# Fitting a minibinder to a bacterial esterase-family domain

How does a small protein grip a surface where greasy side chains, acidic groups and exposed loop backbone lie side by side? It must cover the nonpolar patches while replacing the hydrogen bonds that buried groups once made with water. Here that surface belongs to a phospholipase/carboxylesterase/thioesterase domain-containing protein from Gammaproteobacteria.

Target: MLEVIEIEPANKATASVIWLHGLGADGHDFEQIVPMLELPETIPARFILPHAPEREVTINNGERMRAWYDFIPHSETEGKNDIETSRQQICELIAIEQDRGIDPGRIILAGFSQGGVIALHTAMRHDVRLAGVIALSTYLYDAAATEQEMNDANLALPILIAHGKFDPTIPIMRAATSRENLIRMGYDVRWFDYDMEHQVCVPEVEEISRFIQEIL

Starting binder: MVEVIWLGGWKAEFIALVRSHYADRNPEKADEVVAKFRSLETDDEREAFYRIISKLIREDGSVDEYL

Predicted structure:
């Protein structure tokens, strides 16, 4: 089971947001963002900020860092196994929140970069209805496989996609292709782009807050 | 340009970008860029370097002037 940072709301939690960081970061990465959301007390959401496992990252000459999956140029198979393992770990966190009394229909999966890949991959396949997905500076891994493997429990799920127009790490066209595929599969996709690179911006945080308030 | 929030993992993401860009072209160039990046003394210098190199990578331009 993943180690997590938890941020409790002022009132007893009735919702949860599981928020996945990007490559080389840890669960503290989005800790600063949570108070910036300024959620009203009528939406008492617990934030679950897991630390990705430490693993050797091939593209960085095997350097060990926190990563949801290893990136290996020209190898689709190894990335797939890591992504599936990470999906299972997030499913465990969802089950824990349910055991704590959180309705799964009030659980949001959020992620940045690699974390966004896992958030989308997990939500599309999850067999109990979730509240929505927040996909930041990311893409949909293997749209063809997703179309084969998607679960009807989360049909038409709200999905926020936010991306930097000048993102050199994940070119915006990759996010746009993900948007097109998700719309074709019937999801309720909300798209926002910003004048930035592979980053999170203040207006994006405001939009995330509005999305959370809308779907919870 | 919008106000950005620098996440703790941005340096690792930048290094991965550089190595990914040069993996099939010139892996030694990636080493040079990463070494320059790590040699910088302040985060202001690193952020400026990130913006310049990221732009050049997007444009498939030469980074040599900045090494």
């Amino acid at each position: 089971m993943l180690e997590v940072i938890e941020i409790e709301p002022a009132n007893k939690a009735t919702a949860s947001v599981i928020w996945l960081h990007g490559l080389g970061a840890d669960g503290h990465d989005f800790e600063q963002i949570v108070p910036m959301l300024e959620l009203p007390e009528t939406i008492p959401a617990r934030f679950i900020l897991p630390h990705a496992p430490e693993r050797e990252v091939t593209i960085n000459n095997g350097e060990r860092m926190r990563a949801w999956y290893d990136f290996i140029p020209h190898s689709e198979t190894e990335g797939k196994n890591d992504i599936e393992t990470s999906r299972q770990q997030i499913c465990e966190l969802i089950a824990i929140e349910q055991d704590r009394g959180i309705d799964p229909g009030r659980i949001i999966l959020a992620g940045f970069s690699q974390g966004g890949v896992i958030a989308l991959h997990t939500a599309m396949r999850h067999d109990v209805r979730l509240a929505g997905v927040i996909a930041l500076s990311t893409y949909l891994y293997d749209a063809a496989a997703t179309e084969q493997e998607m679960n009807d429990a989360n049909l038409a799920l709200p999905i926020l996609i936010a991306h930097g127009k000048f993102d050199p790490t994940i070119p915006i066209m990759r996010a746009a292709t993900s948007r097109e595929n998700l719309i074709r599969m019937g999801y309720d996709v909300r798209w926002f782009d910003y004048d930035m690179e592979h980053q999170v911006c203040v207006p994006e945080v405001e939009e995330i807050s509005r999305f959370i308030q809308e779907i919870l | 340009m919008v106000e950005v929030i620098w996440l703790g993992g941005w340096k690792a993401e930048f290094i991965a970008l550089v190595r990914s860009h040069y993996a099939d072209r010139n892996p030694e160039k990636a080493d040079e860029v990463v070494a320059k990046f790590r040699s910088l003394e302040t985060d202001d210098e690193r952020e400026a370097f990130y913006r310049i190199i990221s732009k050049l990578i997007r444009e498939d331009g030469s980074v040599d002037e900045y090494l």

Every structure and binding outcome here is computed rather than measured. Each variant of the 67-residue binder is compared with the reference, the best design so far. Residues belong to the binder unless marked as the target's.

## E3R + E13D + R19K + S54T

What do a charge reversal and three conservative changes do? They are predicted to impair binding. In helix 1, E13 hydrogen-bonds to target S113 and the backbone of target L23; the shorter D13 reaches neither. K19 only grazes target I59, N60 and N61, where R19 rested. Either loss may matter.

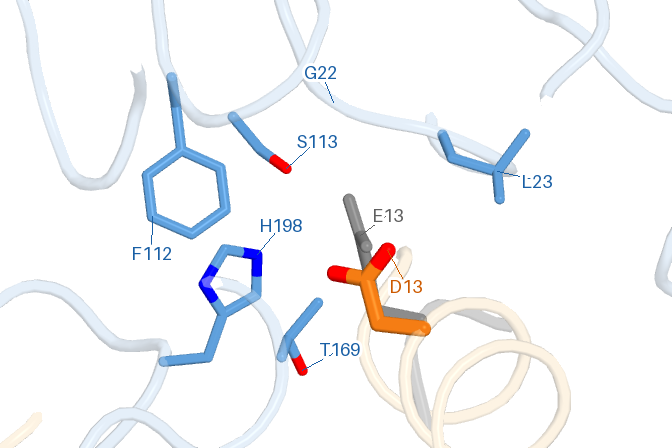
E13D near target L23, S113 and H198, with the old side chain gray, the new one orange and target residues blue. The close-ups each come from a single predicted structure, whose polar contacts are dashed; the text goes by what most predictions agree on, which may be fewer bonds.

## E3D + W6I + G9V

How do these changes near the N-terminus fare? The variant scores far below the reference, and the model cannot place it reliably. G9 lies close to target G24, A25 and D29, where branched valine might fit awkwardly, but the cause is unresolved.

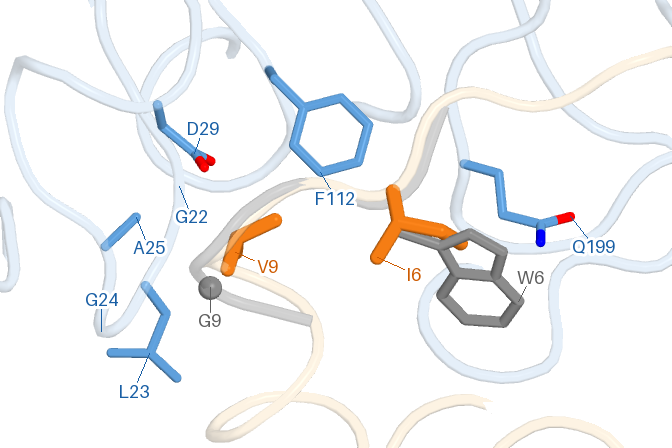
G9V and W6I near target G24, A25, D29 and Q199.

## G9Y + A16Y + L17T

What if helix 1 takes two tyrosines and a threonine? Predicted binding is about the same, so the reference stays. Y9 reaches target F112 and Q199, Y16 meets target L23 and I59, and T17 hydrogen-bonds to target T169. Meanwhile L7 loses target F112, so the new contacts may partly replace old ones.

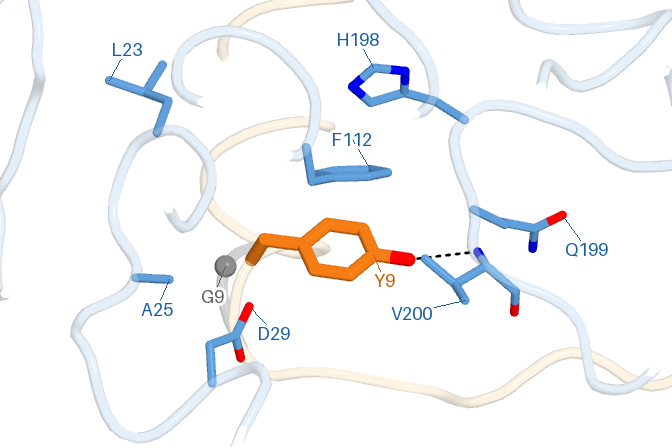
G9Y among target D29, F112, Q199 and V200.

## Y50L + S54T

What happens with this pair in helix 3? It is expected to reduce affinity. Y50 lies against target E197 and hydrogen-bonds to the backbone of target H198. Leucine, shorter and without a hydroxyl, makes no lasting contact. T54 still touches target P168, making the missing tyrosine the likelier cause.

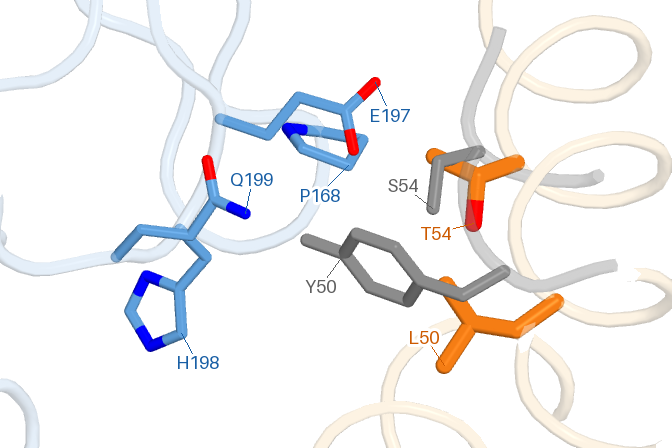
Y50L and S54T beside target P168, E197 and H198.

## V2R + R19E + D24Y

How does this rearrangement of charges do? It comes out far behind in the prediction. R2 trades valine's contacts with target M196 and C201 for target P203. E19 loses target N60 and N61, and Y24's new contact with target H74 apparently cannot compensate.

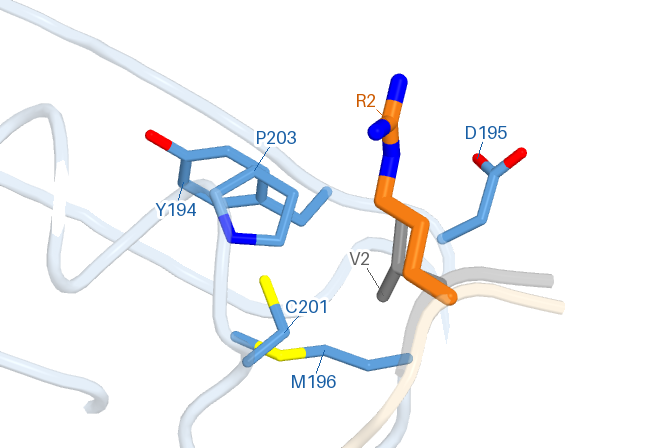
V2R near target M196, C201 and P203.

## G8K + R58Y

What follows from lysine at 8 and tyrosine at 58? The pair is predicted to improve binding and enters the reference. K8 keeps glycine's backbone hydrogen bond to target D29 and adds packing against target H28 and D29. Y58 gives up a salt bridge to target E197 but stays against target F166 and P168, whose rings suit an aromatic partner. Either change could be responsible.

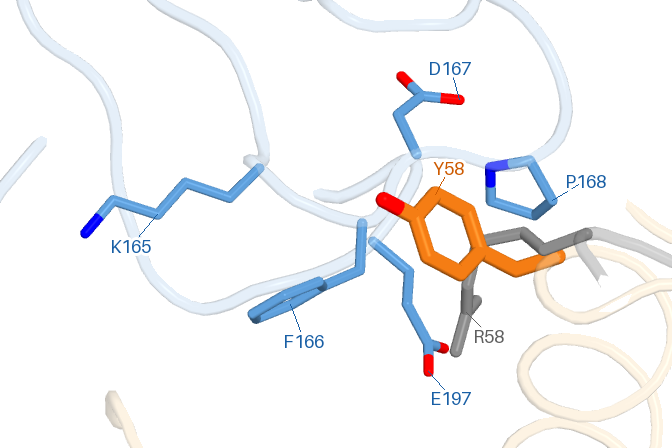
R58Y beside target F166, P168 and E197.

## V2I + I5Y + I15L + R19N

What about a bulkier N-terminal loop with two helix 1 changes? This variant is less likely to bind, by the model. I2 and Y5 touch more of the target, but N19 loses target N60, L7 loses target V200 and L17 loses target T169. Extra bulk may unsettle packing elsewhere.

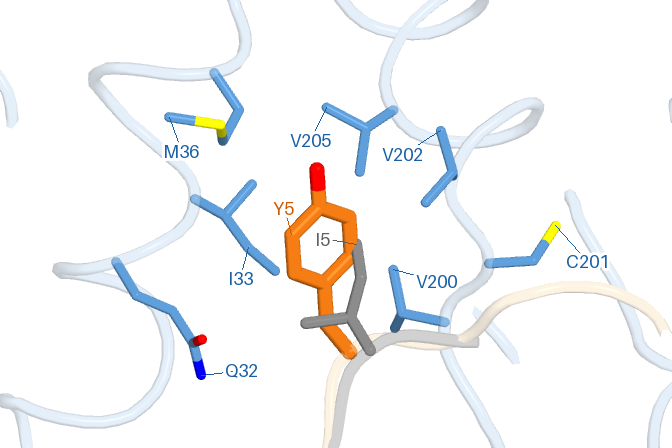
I5Y among target I33, M36, V202 and V205.

## M1R + G9R + R51N + K55Y

How does moving positive charge toward the N-terminus play out? It is expected to reduce affinity sharply. R1 forms a salt bridge with target E197, and R9 lies against target A25, D26 and D29. However, L7 leaves target F112 and V200, suggesting a cost in hydrophobic packing.

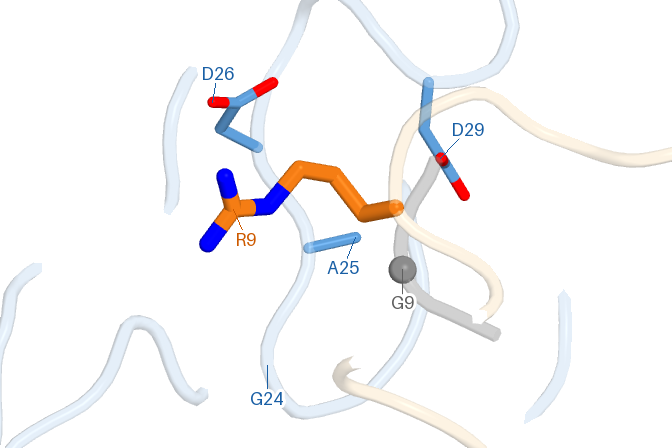
G9R beside target A25, D26 and D29.

## K8R + S20E + S54R

What do these three larger, charged side chains do? The variant scores far below the reference. R8 keeps lysine's contacts, R54 gains a salt bridge to target E197, and E20 loosens contact with target I59. These modest shifts do not explain so large a drop.

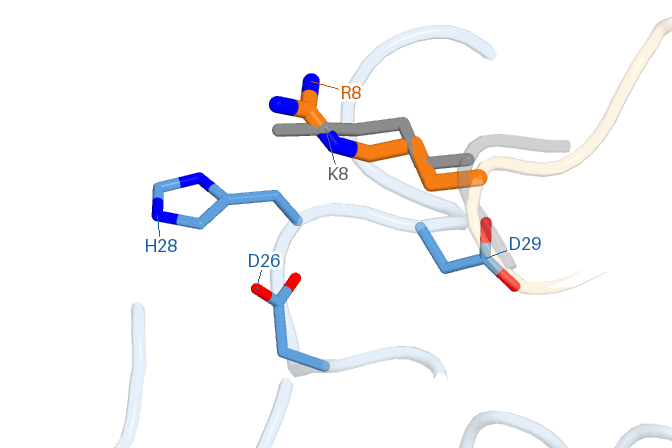
K8R near target D26, H28 and D29.

## V4L + R51N + Y58E

Where does this combination land? Far behind in the prediction. L4 adds contact with target M196, and E58 still meets target F166 and P168. A carboxylate against those nonpolar rings is plausibly costly, since it sheds water without gaining a charged partner.

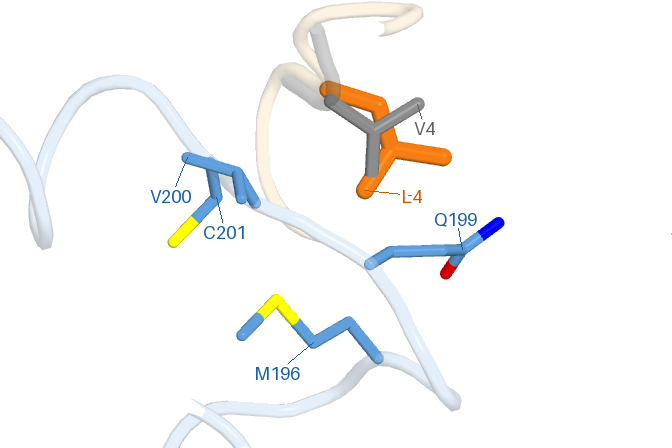
V4L beside target M196 and Q199.

## E3M + V4A + L7D + Y58G

What if the N-terminal loop and position 58 change together? The variant is far less likely to bind, by the model, which finds no dependable placement. L7D puts charge where leucine nestled among target F30, F112 and V200, and Y58G removes a packing ring. Both are plausible causes.

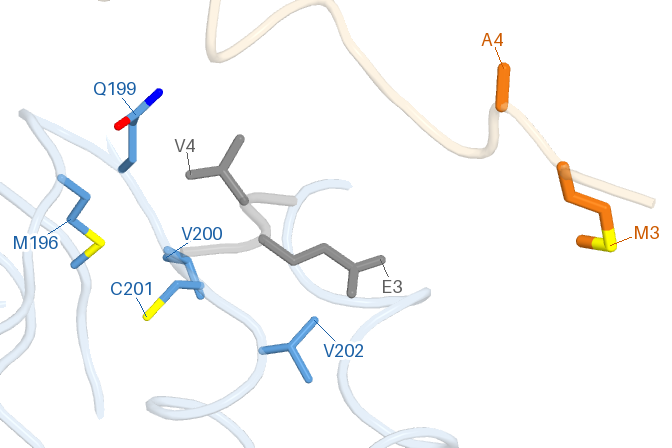
E3M and V4A, laid onto the earlier design's pose, near target Q199 and V202.

## K8D + G9A + D24E + Y50H

How does the model treat these four changes? They are predicted to impair binding severely. D8 puts a negative charge beside target D29, which probably repels it. H50 only brushes target Q199, and E24 loses aspartate's hydrogen bond to target H74.

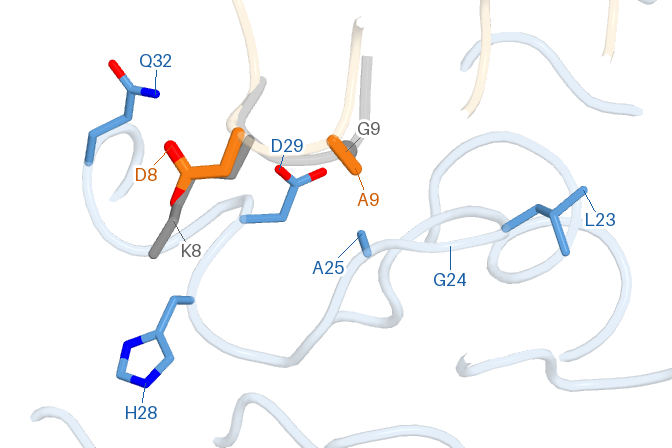
K8D and G9A near target A25, H28 and D29.

## R51H + K55R

What comes of replacing two basic residues in helix 3? The variant scores level with the reference and is not kept. H51 hydrogen-bonds to target E197, while R55 forms a salt bridge with it and touches target F166. The contacts do not reveal why no gain follows.

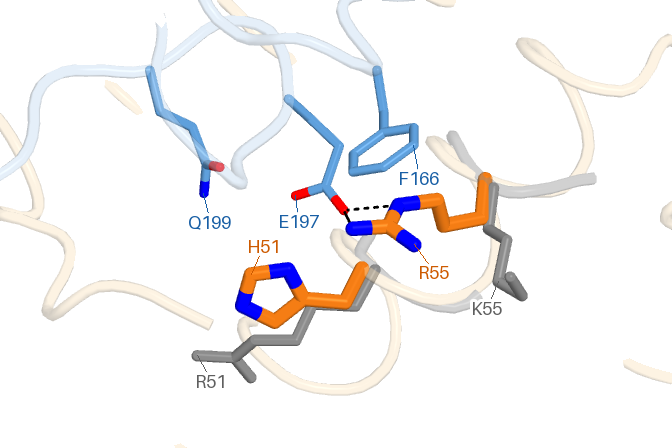
R51H and K55R beside target F166, E197 and Q199.

## K8P + E13D + D44E + K55R

How does K55R fare alongside these three changes? The set is expected to enhance affinity and becomes the reference. P8 rests on target D29 at the start of helix 1, where proline's rigidity may help. R55 again pairs with target E197, D13 loses its hold on target L23, and E44 has no stable target contact. Earlier variants containing E13D or K55R showed no gain, which points toward proline without isolating it.

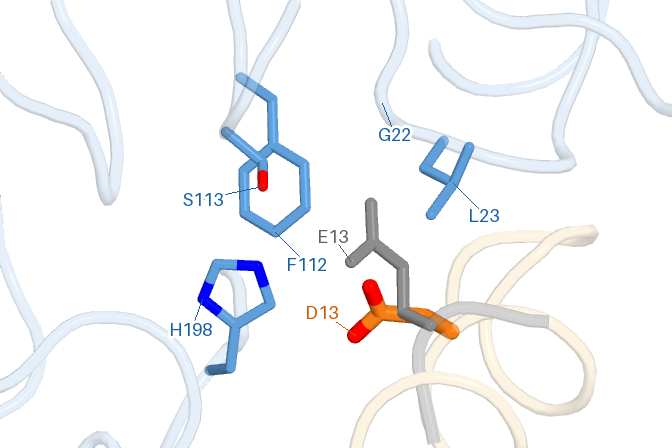
E13D near target L23, S113 and H198.

## M1A + R55K + Y58F

What does trimming three side chains do? Predicted binding is essentially unchanged, and the reference stands. F58 keeps the ring against target F166 and P168, while K55 loses the salt bridge to target E197. Both that bridge and tyrosine's hydroxyl appear dispensable.

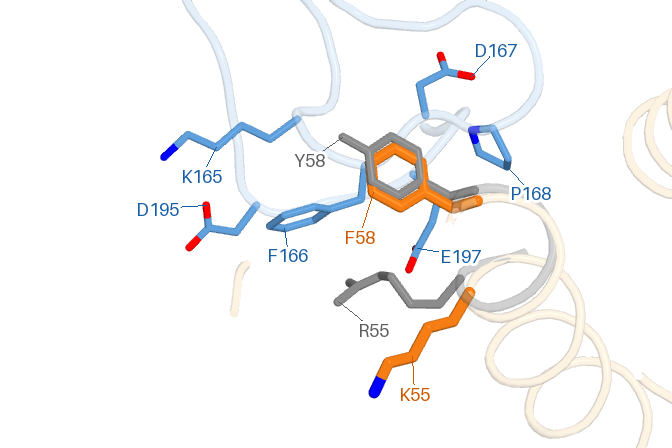
Y58F and R55K near target F166, P168 and E197.

## W10N + R51H + G61E

What about R51H with changes at 10 and 61? The variant comes out ahead in the prediction and becomes the reference. H51 hydrogen-bonds to target E197, N10 grazes target H198, and E61 makes no persistent contact. M1 and V2 gain backbone hydrogen bonds to target D195, so the benefit may partly be indirect.

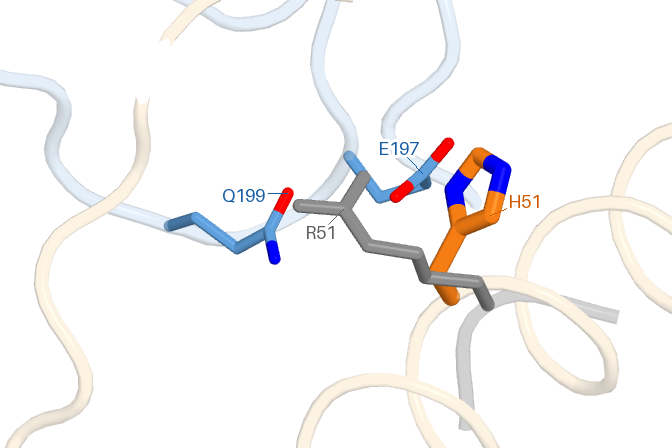
R51H beside target E197 and Q199.

## M1K + V2H + P8N + G9K

How does a more polar N-terminal region perform? It scores far below the reference. H2 makes new contacts, but positions 1 and 2 no longer bond to target D195 through their own backbones. K9 loses its backbone hydrogen bond to target D29, though N8 gains one, and L7 leaves target I33. The loop may sit less snugly.

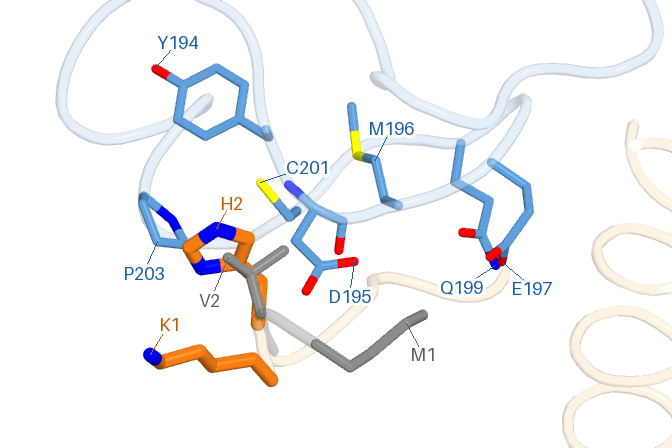
M1K and V2H near target Y194, D195 and C201.

## The resulting design

The best design is the W10N + R51H + G61E variant, which also carries G8P + E13D + D44E + K55R + R58Y. It is predicted to bind far better than the start, with a confidently modelled interface.

Final binder: MVEVIWLPGNKADFIALVRSHYADRNPEKADEVVAKFRSLETDEEREAFYHIISRLIYEDESVDEYL

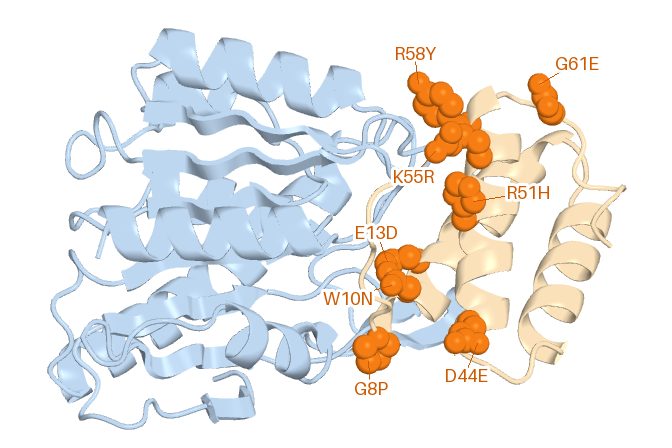
The final complex, with the target pale blue, the binder pale orange and side chains that differ from the start as orange spheres.

## What this target wants

The predictions favor an N-terminal loop whose backbone pairs with target D195, V200 and V202, with moderately sized hydrophobic side chains at 2, 5 and 7. Beside target D29, the favored designs carry proline or lysine at 8 and glycine at 9, although one variant tolerates tyrosine there. Arginine at 19 reaches target N60 and E63.

In helix 3, they favor tyrosine at 50 and an aromatic ring at 58 against target F166 and P168. H51 and R55 suit target E197, but bring no predicted gain as a pair.

Because changes come in groups, the cautions are inferences: avoid acidic residues at 7, 8 and 58, avoid shortening 19 or 50, and be wary of added bulk or salt bridges that displace existing packing.